Sequence changes in a minibinder against a ubiquitin-like domain-containing protein

The target is a ubiquitin-like domain-containing protein from Didymodactylos carnosus, possibly a single domain of it.

Target sequence: MALVDTAVYFDYSIKMIQLRPSDKLFDIENTLKNDLEVDMNVHHIQFFDNRVGKYVNLDENYFNGANELLLWSKNAIIELQVVSQQEQQQQQQGIDIIF

Starting binder sequence: SEEEDEELTEEEKELRKKFIKYRRKLIKVTKKLKEEGGEDEELKEEKTELQRKIADILAEISPEMQKKFLDDNKKIKKELQ

Predicted structure:
């Protein structure tokens, strides 16, 4: 099966990587760690899901392979962004406290 | 050697102009979000839309052109810092 082109937005950079259709979260994390030197202890991955029109956090239960991420992408490119844990904490001011 | 610009079609030249424009805007929006703690929802939406526009361009061009466009990305980032 053809490899899947993937744009990764990390810091102020854009990088292109290729994923296998069967890649799961751990495979994607290993690719980011090995190819882009992302420290996955202090970062997490968000995926632009065209079905909902926004970036969503990826976890192992979200998808069963990169082929599904591609189906949920707008074009023939998966869009990922890498977010630091520090950025996530700064965003917590918008946490809704609903009763 | 021939100039690399002579290898681009008119369509590719227009895509490159858009890529540079969106990349510059993306850097500015990302920087502003970091400075403001990432809370401005309009800036977050603008960042996401710029990322999508960049990805649309990358999907339309060859891997060789992707590399060429992304090499310019490093230069643009340096100029905006």

All structures and outcomes here come from computational predictions of the binding interface, and none is measured.

Trial 1. The predicted effect of K34→L on binding is negative against the starting design, which is the first reference. Binder K34, on helix 2, forms salt bridges with target D11 and E87. Leucine has no charge to offer these acids, which plausibly accounts for the loss, but the variant cannot be placed reliably on the target, so its contacts are unknown. The change is dropped.

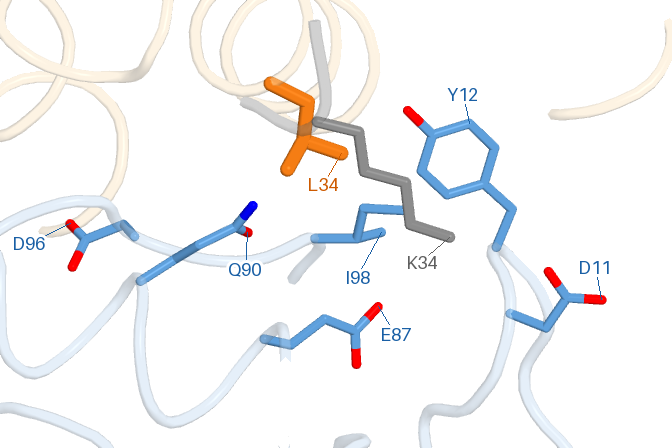
Binder K34→L near target D11, Y12 and E87, with the old side chain gray, the new one orange and target residues blue. Throughout, dashed lines are the polar contacts of just the one model drawn; the text follows the consensus of the predictions, so the two can differ.

Trial 2. K47→E makes predicted binding weaker. Binder K47, on helix 3, only grazes target Q81, and the glutamate variant yields no trustworthy complex. The charge reversal may be unwelcome near a target surface that carries acids such as E79, but the faint original contact does not itself explain the result. The reference keeps K47.

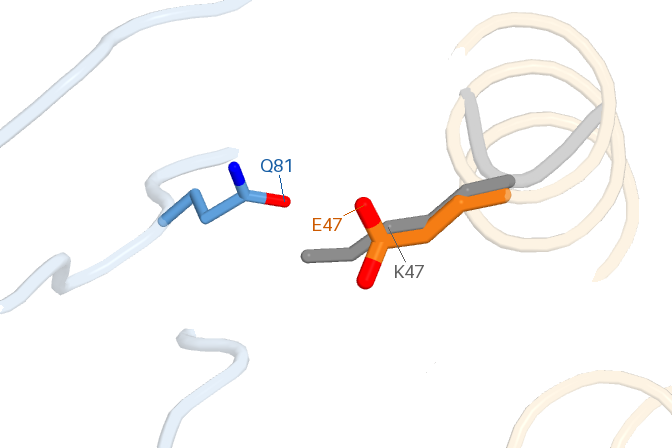
Binder K47→E beside target Q81.

Trial 3. T30→I — predicted call: far better. On binder helix 2, both threonine and isoleucine rest against target Y12. Isoleucine replaces a hydroxyl with more hydrocarbon, which probably makes it a better partner for the aromatic ring. Elsewhere, binder R52 gains a salt bridge with target E79 and a contact with target K74, while binder Q51 loses its packing against target Y55. This variant becomes the reference.

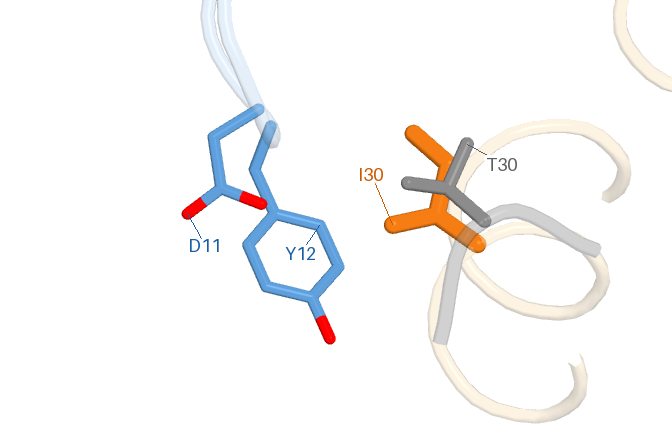
Binder T30→I with target D11 and Y12.

Trial 4. It seems from the prediction that the A55→H variant binds the target far less strongly than the reference. Binder A55, on helix 3, sits against target E79. Histidine keeps that contact, reaches target F48 and hydrogen-bonds to target N50 and E79, but the binder shifts on the target. Binder F19, Q51 and L58 pick up contacts, while binder K34 loses target D11 and Y12, and binder T48 loses target F48. The ring is probably too large for the original arrangement, and its new bonds do not appear to repay the displacement. The change is dropped.

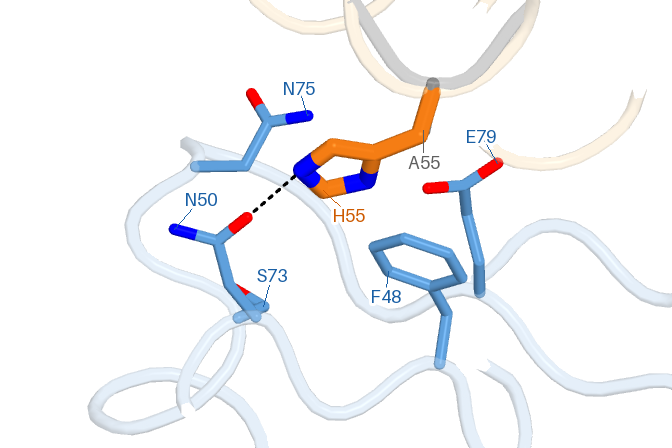
Binder A55→H with target F48, N50, N75 and E79, the old binder laid onto the new pose.

Trial 5. The expected effect of A55→P + N73→H on binding is strongly negative. In the reference, binder A55 touches target E79, while binder N73, on helix 4, has no consistent partner. The variant's placement is too uncertain to read. Proline lacks a backbone amide hydrogen and may distort helix 3 where it meets the target, although its effect cannot be separated from that of the histidine. Neither change is kept.

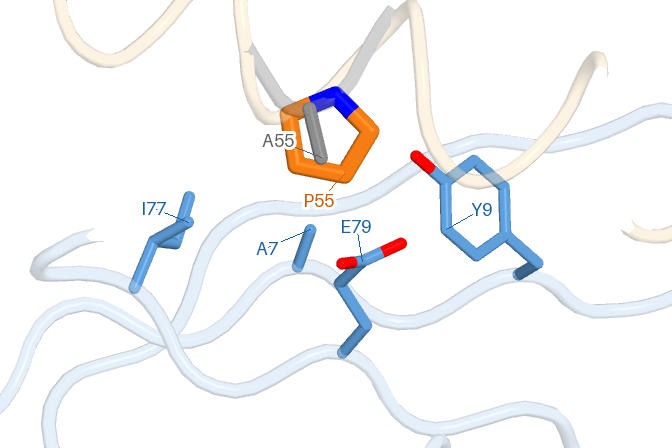
Binder A55→P with target A7, Y9, I77 and E79, the variant laid onto the earlier design's pose.

Trial 6. I54→Q + K77→R makes modelled binding much weaker. Binder I54, on helix 3, lies against target I14, and binder K77, on helix 4, brushes target Y12. No dependable complex emerges for the variant. Putting a polar amide into a contact between hydrophobic side chains could be costly, and the bulkier arginine head could also fit poorly, so the loss belongs to the pair. The reference stands.

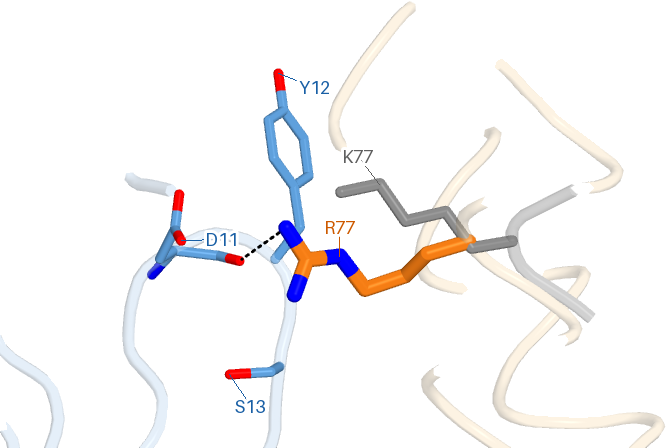
Binder K77→R with target D11, Y12 and S13.

Trial 7. L58→I — computed call: far worse. Binder L58, on helix 3, makes light contact with target A7, M16 and I77, a nonpolar patch. With isoleucine, the prediction does not settle on a reliable binding arrangement. The two side chains are the same size, but isoleucine branches closer to the backbone, which suggests that shape matters here as well as hydrophobicity. The reference keeps L58.

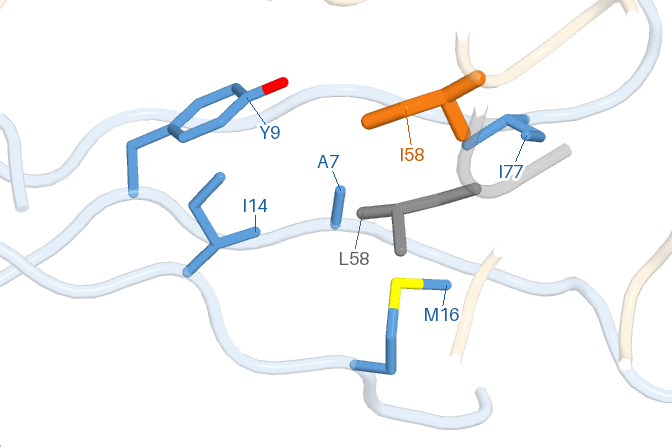
Binder L58→I among target A7, Y9, I14, M16 and I77.

Trial 8. In the model, the R23→V + I61→V variant appears to bind more strongly than the reference. Binder R23, on helix 2, hydrogen-bonds to the backbone of target Y12 and leans on target I14, whereas valine only skims I14. Binder position 61, in a loop, has no lasting target contact with either residue. New contacts form elsewhere: binder I54 meets target Y9, binder L58 settles against target M16, and binder N73 hydrogen-bonds to the backbone of target Y12. Removing the long arginine may let its neighbours close in, with N73 taking over the backbone bond, but neither change is tested alone. Both pass into the new reference.

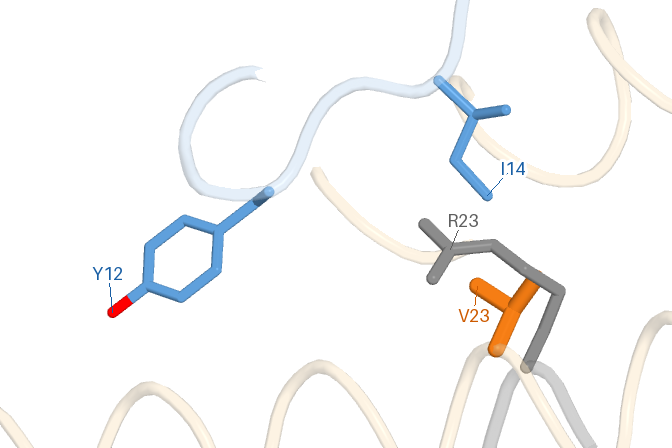
Binder R23→V with target Y12 and I14.

Trial 9. The computed effect of N73→Q on binding is large and negative. Binder N73, on helix 4, hydrogen-bonds to the backbone of target Y12 and I14 and also rests against I14. Glutamine retains the I14 interactions and touches target S13, but the Y12 bond disappears, as does the contact between binder I54 and target Y9. In this design, the extra methylene seems to carry the amide out of position for Y12. The change is dropped.

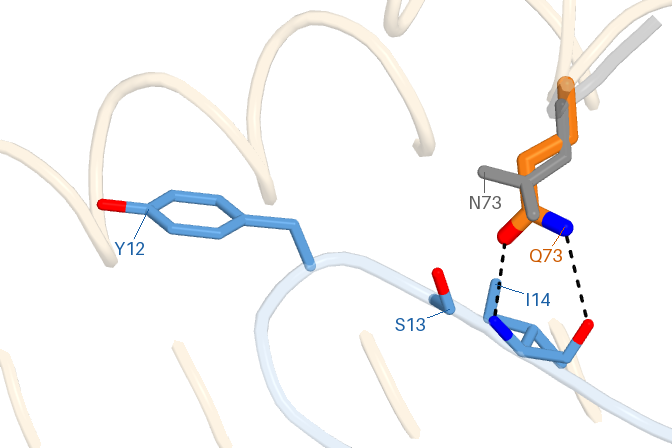
Binder N73→Q with target Y12, S13 and I14.

Trial 10. A55→T makes predicted binding stronger. In the reference, binder A55 touches target E79 and has a backbone hydrogen bond with target Y9. Threonine preserves both, adds a further hydrogen bond to Y9 and fits against target I77. Binder L26 also gains contact with target Y9, binder A59 meets target N75, and binder R52 hydrogen-bonds to target N50. Threonine appears small enough to avoid the displacement seen with histidine, while its hydroxyl and methyl suit a partly polar, partly nonpolar site. This variant becomes the reference.

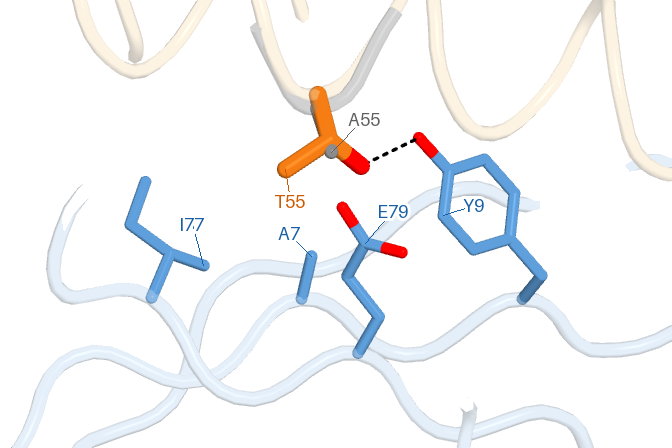
Binder A55→T with target A7, Y9, I77 and E79.

Trial 11. N73→Q, now in the design carrying T55 — predicted call: no real difference. This time glutamine keeps the bond to the backbone of target Y12 and the packing against target I14, and gives up the I14 backbone bond. Binder K34 gains contact with target Y12, while binder K47 loses a hydrogen bond to target Q81. Set beside trial 9, this hints that the Y12 backbone bond is the more valuable one, and it shows that the same change can fare differently in closely related designs. The reference keeps N73.

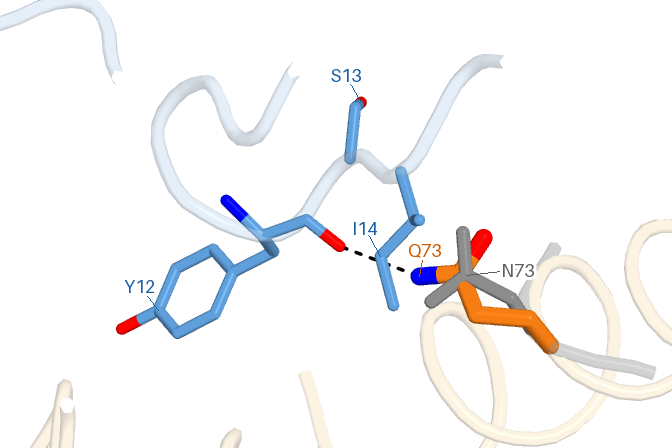
Binder N73→Q alongside target Y12, S13 and I14.

Trial 12. The K74→E variant seems, as modelled, to bind about as strongly as the reference. Binder K74, on helix 4, lies near the similarly charged target K15, and glutamate turns that pairing into a salt bridge. The contacts alone would suggest a gain. Possibly water screens these charges enough that neither repulsion nor attraction counts for much. The change is not carried forward.

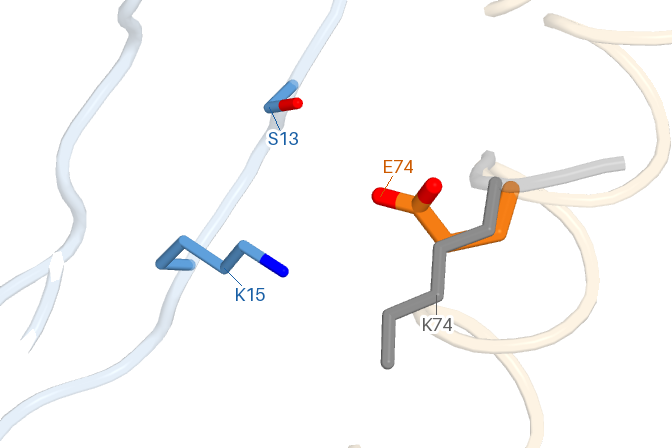
Binder K74→E with target S13 and K15.

Trial 13. The predicted effect of the binder changes R52→L + Q81→L is roughly neutral. On helix 3, leucine retains the contact of binder R52 with target F48 but forfeits the hydrogen bond to target N50 and the salt bridge with target E79. At the binder's C-terminus, position 81 lies against target Y12 as either glutamine or leucine. Binder T55 gains a hydrogen bond to target E79 and binder K34 gains contact with target Y12, which may offset the losses. Neither change is kept.

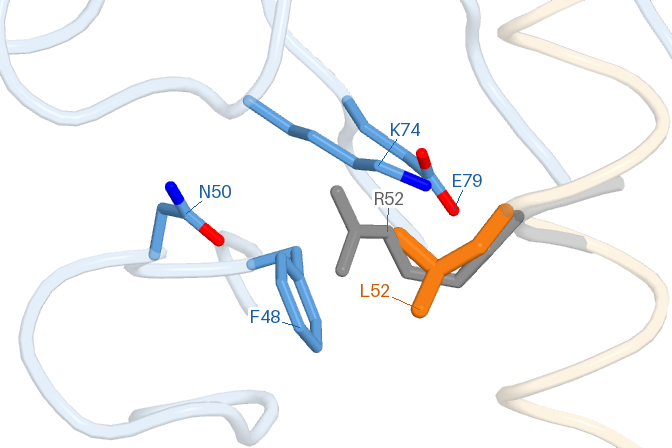
Binder R52→L with target F48, N50, K74 and E79.

Trial 14. D40→S makes expected binding essentially no different. Binder position 40 is in the loop between helices 2 and 3, and neither aspartate nor serine engages the target consistently, which fits the flat result. The reference stands.

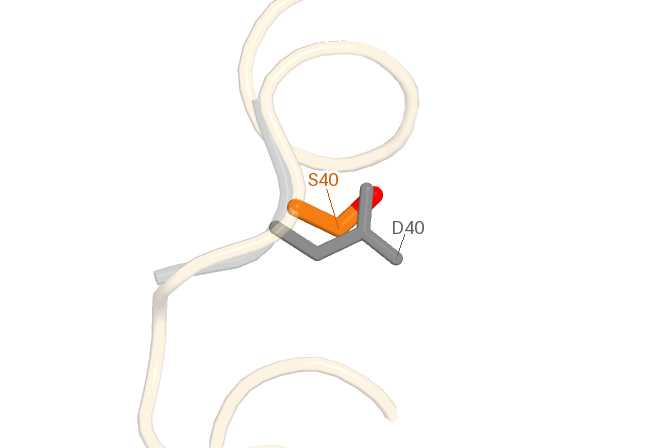
Binder D40→S, with no target residue near enough to be drawn.

Trial 15. E60→K — modelled call: about the same. Binder position 60, at the end of helix 3, has no persistent target partner with either charge. Binder L70 gains a contact with target K15, apparently to little effect. The reference keeps E60.

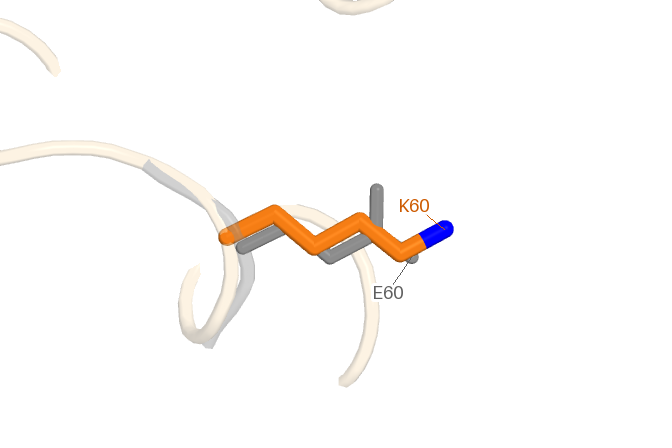
Binder E60→K, with no target residue within drawing range.

Trial 16. The prediction suggests that the A59→M variant binds about as strongly as the reference. Binder A59, on helix 3, nestles against target N75 and I77, and methionine retains only I77. The hydrogen bond from binder K47 to target Q81 and the salt bridge from binder D56 to target K74 are also lost. The longer, flexible side chain seems to be tolerated, though the contacts do not show what makes up for these losses. The change is dropped.

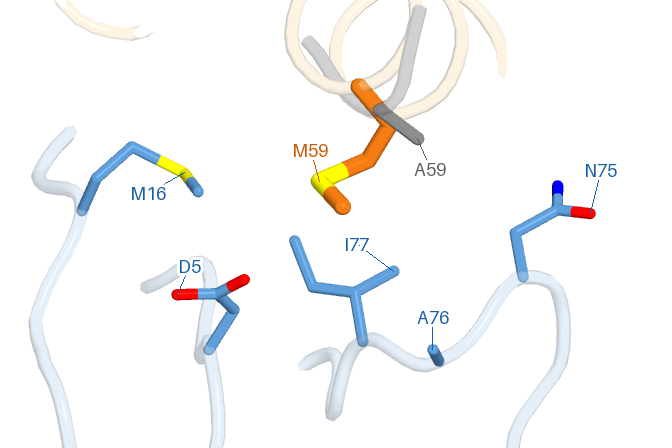
Binder A59→M with target D5, M16, N75, A76 and I77.

The best design overall is the reference from trial 10. It carries R23→V + T30→I + A55→T + I61→V, has a confidently modelled interface and is predicted to bind far better than the starting design.

Final binder sequence: SEEEDEELTEEEKELRKKFIKYVRKLIKVIKKLKEEGGEDEELKEEKTELQRKITDILAEVSPEMQKKFLDDNKKIKKELQ

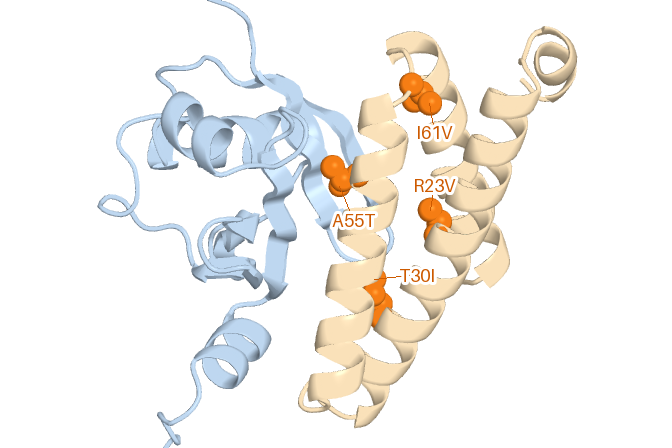
The whole final complex, with the target pale blue, the binder pale orange and the side chains that differ from the start as orange spheres.

The predictions favor a binder that covers target Y9, Y12, I14 and M16 with well-fitted nonpolar side chains. Helix 2 supplies L26 against target Y9 and I27 and I30 against target Y12, and isoleucine at binder position 30 gives the largest predicted gain. Binder I54, L58 and L70 cover target I14 and M16. Valine at binder position 23 is favored over arginine, at least together with valine at 61.

Around that patch, the predictions favor well-placed polar groups. Binder position 55 does best with threonine, a small residue that hydrogen-bonds to target Y9 while touching target I77 and E79. Binder K34 supplies a positive charge for target D11, and binder N73 a short amide for the backbone of target Y12 and I14. Binder T48 and Q51 also sit in the modelled interface, between them engaging target Y9, F48, Y55 and Q81, though neither is varied.

The predictions disfavor histidine at binder position 55, isoleucine at 58, leucine at 34 and glutamate at 47, along with the pairs A55→P + N73→H and I54→Q + K77→R. Glutamine at binder position 73 is neutral at best. They show no clear benefit from a salt bridge to target K15, from methionine at binder position 59, from leucines at binder positions 52 and 81 together, or from the changes tried at binder positions 40 and 60, away from the target.